Designing an antibody Fv against mouse Stard4

The target is mouse StAR-related lipid transfer protein 4 (Stard4), whose residues carry no prefix here: ASISTKLQNTLIQYHSIKEDEWRVAKKVKDVTVWRKPSEEFNGYLYKAQGVMDDVVNNVIDHIRPGPWRLDWDRLMTSLDVLEHFEENCCVMRYTTAGQLLNIISPREFVDFSYTVGYEEGLLSCGVSVEWSETRPEFVRGYNHPCGWFCVPLKDSPSQSLLTGYIQTDLRGMIPQSAVDTAMASTLANFYSDLRKGLR

The starting Fv, with heavy (H:) and light (L:) chains each numbered sequentially, is: VH: QVQLQESGPGLVKPSQTLSLTCTVSGYSISSGYYWGWIRQHPGKGLEWIGSIYHSGSTYYNPSLKSLVTISADTSKNQFSLKLSSVTAADTAVYYCAREVEYYDSEGYMDVWGQGTTVTVSS VL: DIQMTQSPSSVSASVGDRVTITCKASQGINSYLAWYQQKPGKAPEPLIYAASYLQSGVPSRFSGSGSGTDFTLTISSLQPEDFATYYCQQSYSTPYTFGQGTKLEIK

Computed backbone of the complex, before any changes:
């Protein structure tokens, strides 16, 4: 639909942002996280990049909505597919654990998810959609256009280069420094956790 | 409640391999966290040596990369440090520590062992 | 590697005094900074992580502040048990690095 086309084009635009617009936010354990001000909300657009020791299809199958996500992603505490449109797109609702000693209380998100080909690899992207039902144990967050590009590593096709773009409005009353710390750490740990899950 | 205890020889000759073991009680190393080694040189500050995840993923200080091996034995709830080709510069107190990996800031050491003194001398 | 420089190298103060210790990073590290307390003959013990969050069990007289390159540990009313050496540590990038330490002596 038109949402999937706009979402895909937005992620491709982010993937074209020049290197000098980014500032490093964290660089640990073979993962680099950058950020720049978001044009979507009062916050940051984050970029993360690192090499995965697996092929594109398996990496993306562990990221996209599916049976493997809760096995490895320790931040994600639940995932429900609310509407299934086609093999490559759905609406999902997921929840996250509290962070920074519960300074960031558990969140829920309702996202449209879309996976599509990109060069020799895949793009799995998403954006939050309106959903009227809320649950009192969660704060409803909002993901602005976000996604993961995964392509084969040119000199080692059994490996993949995984690049993510994340801009999450956590909502609620959270100090900005806590948000900034949690977002960069979450992205670095996403790679660490995914690597453990692919084994 | 989580406790870490270093063990190993206190005296090592130059060019030999330093081998230390950290025994963890009150938490299973296969349940999470990174497990690290830090050393403190006489009259000097602290130096991070490296960290391991129980599945075998390791990260080392580049200044020591070719000399250090960290390993884990989940059946014994232990992790170990080997440092090859030691010199007098490797004389230090060696600590094992639990490295926070998620939600509380990666790279922070929230539980430390008591430390063990290693002297490299002829 | 990111160099962490602490000031002062030592400080003498009386019980009840307010003490401030600083830590400066050689480049921006956002808020990825921890503080440790080490008493003589003992291992370092965690005090503060993420620049300003107290470890469980740490007295509220300890506080941390700062972001970027300049960080501060403050003890609002010094107690006799606070005699120790204090270290900062960055976790912004590997290798993790520590400051050289600040020795706090009680008059």
């Amino acid at each position: 639909a038109s949402i999937s086309t706009k979402l895909q084009n937005t992620l491709i635009q982010y993937h074209s942002i020049k290197e000098d617009e980014w500032r490093v936010a964290k660089k640990v354990k073979d993962v680099t996280v950058w950020r720049k001000p978001s044009e979507e909300f009062n916050g940051y657009l984050y970029k993360a990049q690192g090499v995965m020791d697996d092929v594109v299809n398996n990496v993306i199958d562990h990221i996209r909505p599916g049976p493997w996500r809760l096995d490895w992603d320790r931040l994600m505490t639940s995932l429900d597919v609310l509407e299934h449109f086609e093999e490559n797109c759905c609406v999902m609702r997921y929840t996250t654990a509290g962070q920074l000693l519960n300074i960031i209380s558990p969140r829920e998100f309702v996202d449209f998810s879309y996976t599509v080909g990109y060069e020799e690899g895949l793009l799995s992207c998403g954006v939050s959609v309106e959903w009227s039902e809320t649950r009192p144990e969660f704060v409803r967050g909002y993901n602005h256009p976000c996604g993961w590009f995964c392509v084969p590593l040119k000199d080692s096709p059994s490996q993949s280069l995984l690049t993510g773009y994340i801009q999450t409005d956590l909502r609620g009353m959270i100090p900005q420094s806590a948000v900034d710390t949690a977002m960069a750490s979450t992205l670095a740990n996403f790679y660490s956790d995914l690597r453990k899950g692919l084994r | 409640q989580v406790q870490l205890q270093e063990s190993g020889p206190g005296l090592v000759k130059p060019s030999q391999t330093l081998s230390l073991t950290c025994t963890v009680s009150g938490y299973s190393i296969s349940s999470g966290y990174y497990w690290g080694w830090i050393r403190q040189h006489p009259g000097k500050g602290l130096e991070w040596i490296g960290s391991i995840y129980h599945s075998g993923s390791t990260y080392y200080n580049p200044s020591l990369k070719s000399l250090v091996t960290i390993s884990a034995d989940t059946s014994k709830n232990q992790f170990s440090l080997k440092l090859s080709s030691v010199t007098a510069a490797d004389t230090a107190v060696y600590y094992c520590a639990r490295e926070v990996e998620y939600y509380d800031s990666e790279g922070y050491m929230d539980v430390w062992g008591q430390g063990t003194t290693v002297t490299v001398s002829s | 590697d990111i160099q962490m420089t602490q000031s002062p190298s030592s400080v003498s103060a009386s019980v009840g005094d307010r003490v401030t210790i600083t830590c400066k990073a050689s480049q921006g590290i956002n808020s990825y900074l921890a503080w440790y307390q080490q008493k003589p003959g003992k291992a370092p013990e965690p005090l503060i992580y993420a620049a300003s969050y107290l470890q469980s069990g740490v007295p509220s007289r300890f506080s941390g502040s700062g972001s970027g390159t300049d960080f501060t540990l403050t003890i609002s009313s010094l107690q006799p048990e606070d005699f120790a050496t204090y270290y900062c540590q960055q976790s912004y990038s590997t290798p993790y690095t520590f400051g050289q330490g600040t020795k706090l002596e009680i008059k």

All structures and outcomes below are computed predictions, not experimental measurements.

1. In the starting design, H:S57 hydrogen-bonds to R199, H:E101 forms salt bridges with R74 and K196 near the like-charged D193, and L:S93 rests against K27. What happens to affinity with H:S57D + H:E101D + L:S93D? Predicted affinity holds steady, so the starting design remains the parent sequence. H:D57 contacts K196, H:D101 bridges only to R74, and L:D93 still meets K27. H:E99 loses its salt bridge to K29, so any relief from repulsion near D193 may be offset.

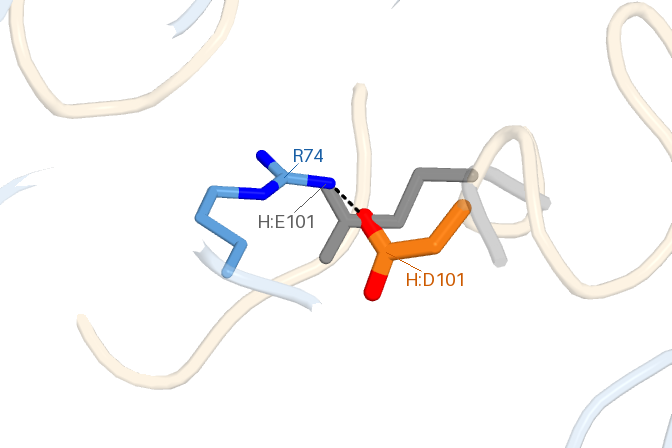
H:E101D near target R74, with the old binder laid onto the new pose, the old side chain gray, the new one orange and target residues blue. In every panel, a dashed line is a polar contact in that particular model; the text goes by what most predictions agree on, which may be fewer bonds.

2. H:E101 pairs with R74 and K196, while H:S105, also in CDR-H3, has no stable contact. Does the Fv bind better with H:E101D + H:S105L? Yes, it is predicted to bind far better, and this mutant becomes the parent sequence. H:D101 keeps the R74 salt bridge, and H:L105 reaches L100. Less repulsion from D193 or the new hydrophobic contact could contribute, but their effects cannot be separated.

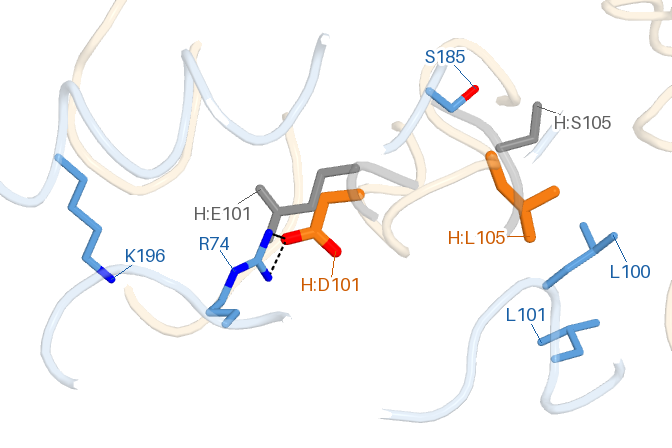
H:E101D + H:S105L with target R74, L100, L101 and K196.

3. H:Y34 touches K29 and hydrogen-bonds to N189 and S192, H:L105 touches L100, and the L:S91 backbone bonds to K26. Does H:Y34F + H:L105S + L:S91A strengthen or weaken the complex? In the model it does neither, and the parent sequence stays. Lacking a hydroxyl, H:F34 keeps only K29, while H:S105 meets S185 and L:A91 retains the backbone bond. New contacts elsewhere, including H:Y103 against L100, may compensate.

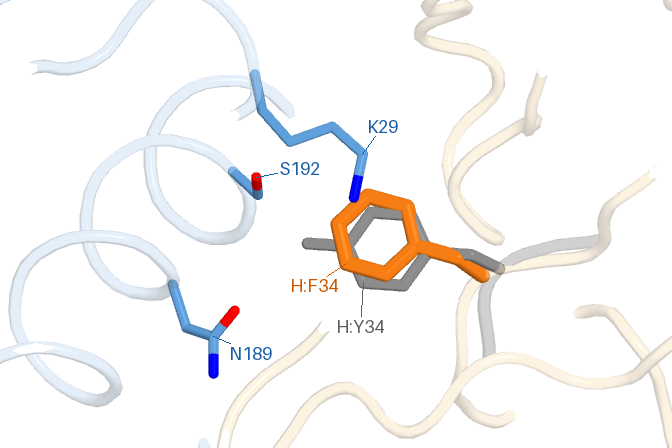
H:Y34F with target K29, N189 and S192.

4. H:L105 lies against L100, and H:E106 against K26. How does affinity respond to H:L105S + H:E106F? Predicted affinity falls sharply, and the mutant is dropped. No reliable binding arrangement emerges, so there are no new contacts to interpret. Replacing an acid beside a lysine with a bulky ring is a plausible cause, though that substitution is not isolated.

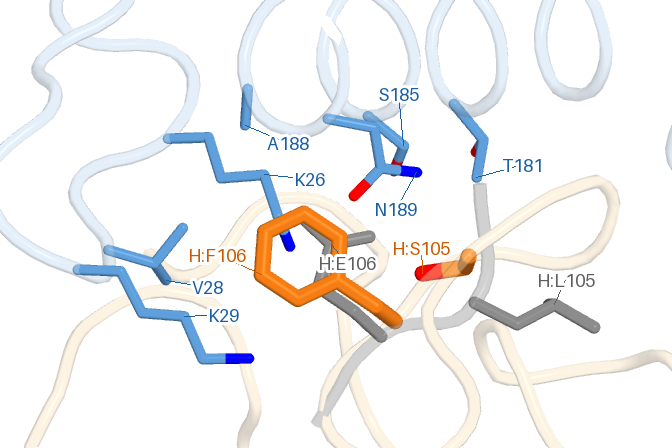
H:L105S + H:E106F with target K26, K29, S185 and N189.

5. H:D104 has no lasting target contact, while H:L105 touches L100. Is binding better with H:D104E + H:L105G? No, the prediction is that it is probably worse, and the parent sequence stands. H:E104 contacts L100 and bonds to its backbone, H:G105 has no stable partner, and H:E106 loses K26. Glycine may make the loop too flexible, although the longer acid could also be responsible.

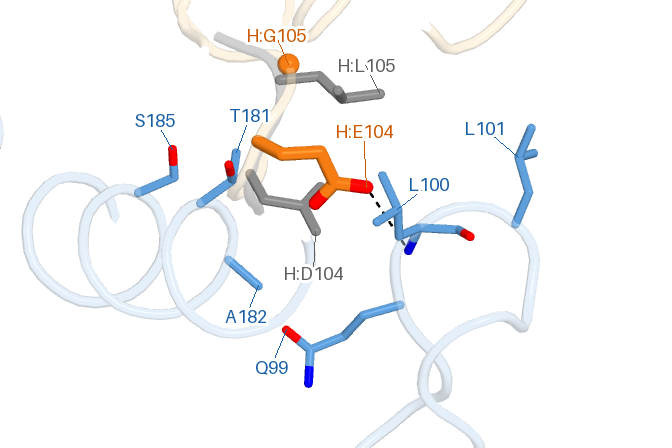
H:D104E + H:L105G with target Q99, L100, L101 and S185.

6. H:L105 still rests on L100. Does H:L105A alone strengthen or weaken the complex? It strengthens the modelled complex and is carried forward. H:A105 has no steady contact itself, but new hydrogen bonds join the H:D101 backbone to R74, the H:Y103 backbone to N189 and L:Y32 to S185, while a few other contacts go. Alanine may let the loop settle better than leucine does, without the flexibility of glycine.

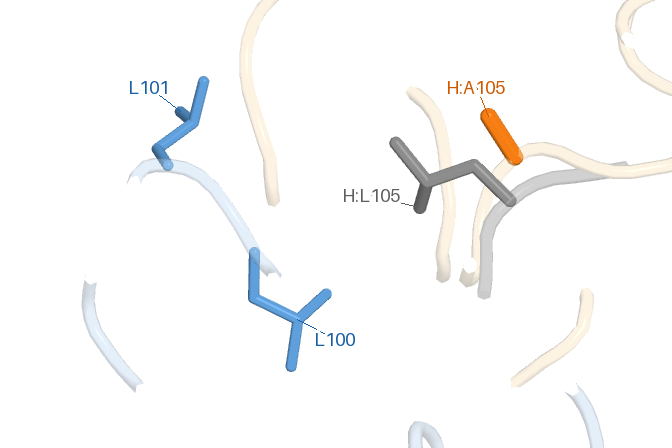
H:L105A with target L100 and L101.

7. H:H54 and H:A105 lack stable contacts, whereas L:T94 in CDR-L3 touches V28 and hydrogen-bonds to the K27 and K29 backbones. What happens to affinity with H:H54D + H:A105S + L:T94F? Computed affinity drops steeply, and the parent sequence is kept. The Fv cannot be placed on the target with confidence. Phenylalanine may crowd the close backbone pairing, but any of the substitutions could contribute.

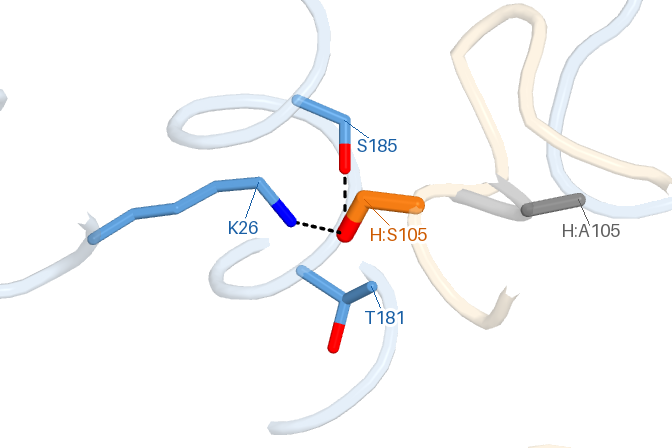
H:A105S with target K26, T181 and S185.

8. H:S57 in CDR-H2 now has no steady partner, and L:S93 lies against K27. Does the Fv bind better with H:S57N + L:S93Y? No, it is predicted to bind far worse, and neither substitution is kept. The modelled pose is too uncertain for contacts to explain the loss.

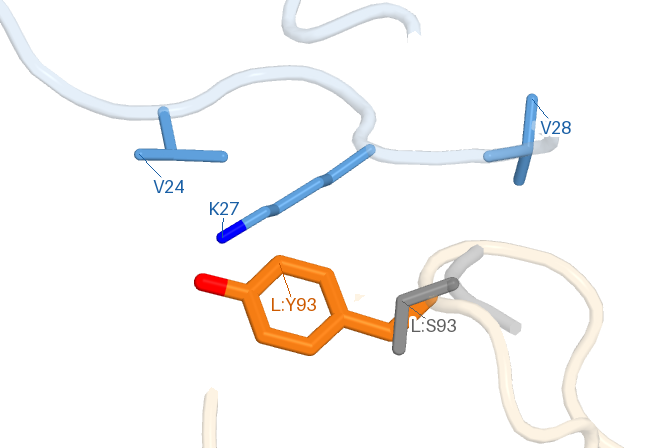
L:S93Y with target V24, K27 and V28.

9. H:Y102 in CDR-H3 leans on R74. Does H:Y102S make the complex stronger or weaker? The predicted complex is much stronger, and this mutant becomes the parent sequence. The H:S102 backbone bonds to N189, H:Y103 gains contacts with R74 and A97, and H:Y34 regains a hydrogen bond to S192. Removing one ring seems to give the neighboring ring room to fit.

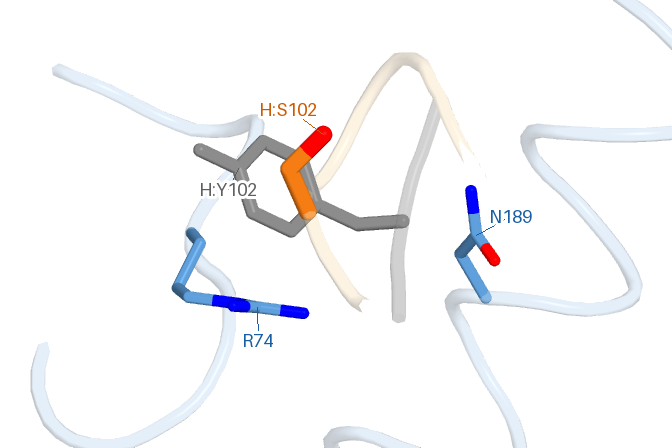
H:Y102S with target R74 and N189.

10. H:S102 bonds to N189 through its backbone, H:D104 touches Q99 and bonds to the L100 backbone, and H:A105 grazes N189. What does H:S102Y + H:D104L + H:A105S do to affinity? Predicted affinity falls a long way, so the parent sequence stays. H:Y102 returns to R74 and H:Y103 loses it, H:L104 contacts L100 and T181 without the hydrogen bond, and H:S105 has no stable partner. Undoing H:Y102S likely accounts for at least part of the loss.

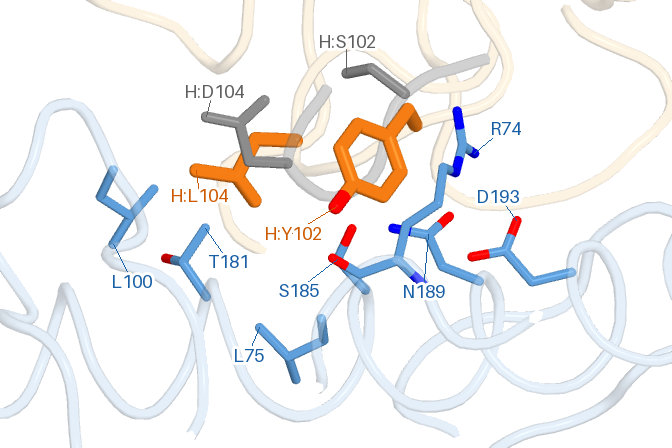
H:S102Y + H:D104L with target R74, L100, T181 and N189, the old binder laid onto the new pose.

11. H:Y103 nestles among R74, L75, A97 and Q99 and bonds to N189 and the G98 backbone, while H:S102 and H:A105 lie by N189. Does H:S102Y + H:Y103F + H:A105S improve binding? No, computed binding is far worse, and the mutant is set aside. H:F103 touches L75, Q99 and N189 without those hydrogen bonds, H:Y102 only brushes R74 and N189, and H:S105 makes no lasting contact. Both the restored bulk and the missing hydroxyl may matter.

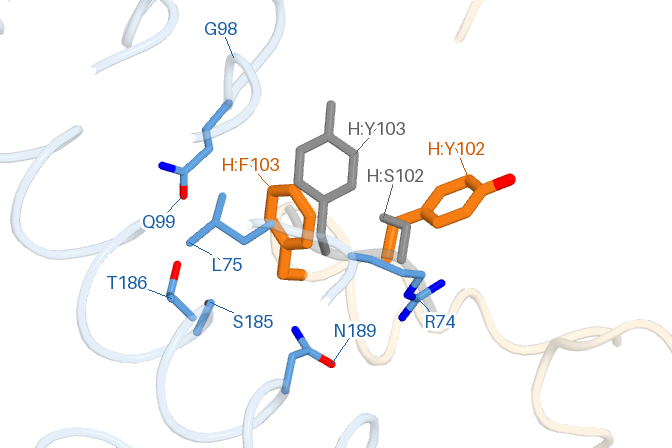
H:S102Y + H:Y103F with target R74, L75, G98, Q99 and N189.

12. L:Y92 lies along V24, A25 and K26 and bonds to the V24 and K27 backbones, and L:S93 also bonds to the K27 backbone. Does L:Y92W + L:S93Y strengthen or weaken the complex? It is predicted to do neither, leaving the parent sequence unchanged. L:W92 bonds to the A25 backbone and touches K26, T181 and A184, while L:Y93 meets K26 and K27. New packing may balance lost hydrogen bonds, and L:S93Y, also present in mutant 8, appears tolerable here.

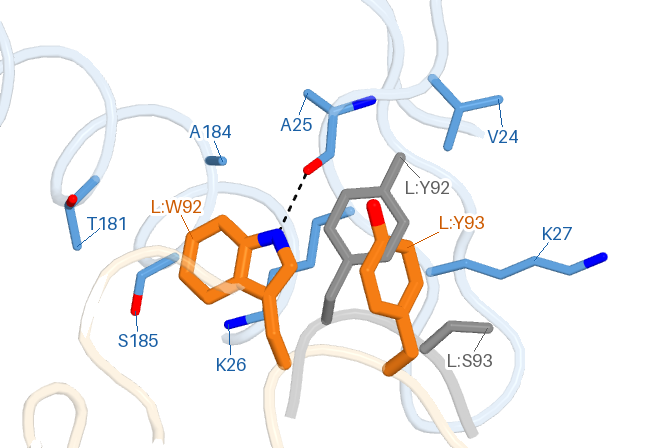
L:Y92W + L:S93Y with target V24 to K27, T181 and A184.

13. L:Y53 in CDR-L2 covers L100 and L101, and L:T94 holds K27 to K29. What happens to affinity with L:Y53I + L:T94E? Modelled affinity stays level, and the pair is not adopted. L:I53 contacts both leucines, and L:E94 keeps the threonine's contacts while adding a salt bridge to K29. That bridge may add little because K29 already pairs with H:E99.

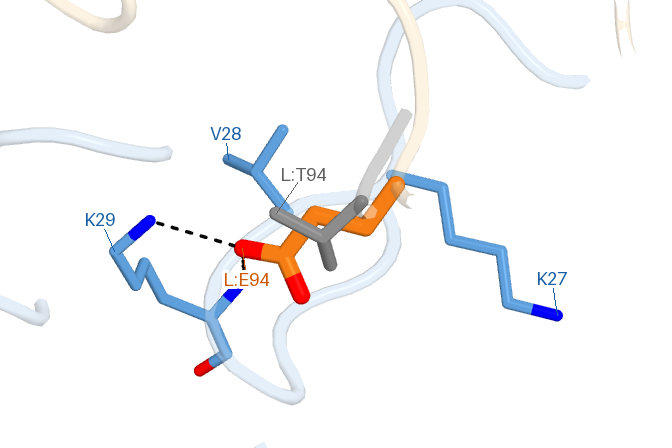
L:T94E with target K27, V28 and K29.

14. H:S57 still has no stable contact. Does the Fv bind better with H:S57N alone? No, predicted binding is about the same, and serine stays. H:N57 only skims R195, as might be expected at the rim of the interface. The loss in mutant 8 may therefore reflect the combination or its earlier parent sequence.

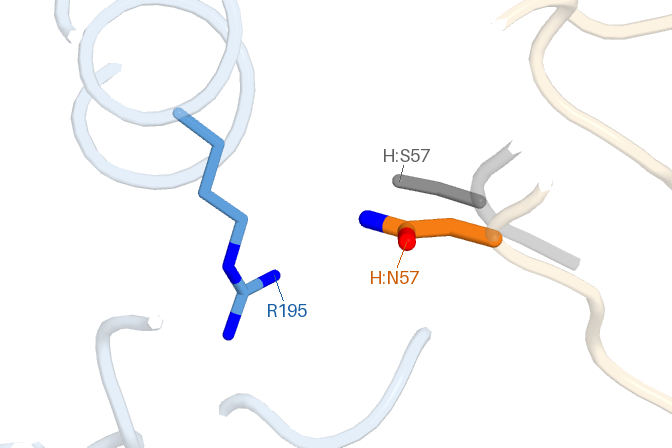
H:S57N with target R195.

The best design is mutant 9, which carries H:E101D + H:Y102S + H:S105A relative to the start and is predicted to bind far better: VH: QVQLQESGPGLVKPSQTLSLTCTVSGYSISSGYYWGWIRQHPGKGLEWIGSIYHSGSTYYNPSLKSLVTISADTSKNQFSLKLSSVTAADTAVYYCAREVDSYDAEGYMDVWGQGTTVTVSS VL: DIQMTQSPSSVSASVGDRVTITCKASQGINSYLAWYQQKPGKAPEPLIYAASYLQSGVPSRFSGSGSGTDFTLTISSLQPEDFATYYCQQSYSTPYTFGQGTKLEIK

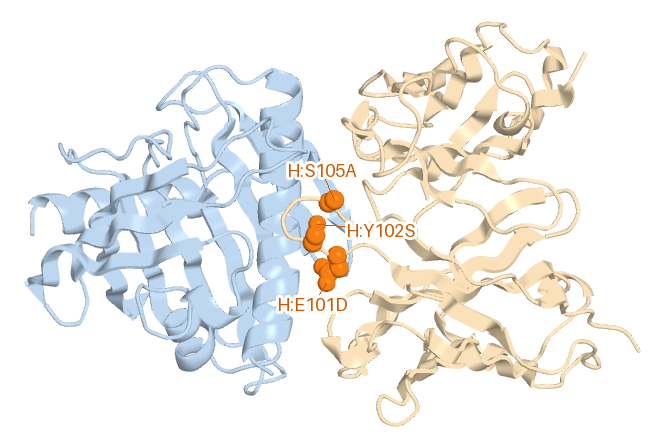
The whole final complex, with the target pale blue, the binder pale orange and side chains that differ from the start as orange spheres.

The predictions favor a CDR-H3 in which small residues, H:S102 and H:A105, accompany an aromatic anchor, H:Y103, set against R74, L75 and A97 to Q99. Both gains traced to single substitutions come from shrinking a side chain. Acids suit the target's basic residues: H:E99 pairs with K29, H:D101 with R74 and K196 (though still near D193), and H:E106 with K26. H:D104 adds a hydrogen bond to the L100 backbone.

On the light chain, the models favor L:Y32 against the helix at T181 to S185, a hydrophobic side chain at L:53 over L100 and L101, and backbone pairing of L:92 and L:94 with K27. They argue against restoring tyrosine at H:102. With less certainty, because these appear only in combinations, they also discourage phenylalanine at H:103, H:106 or L:94, leucine at H:104 and glycine at H:105.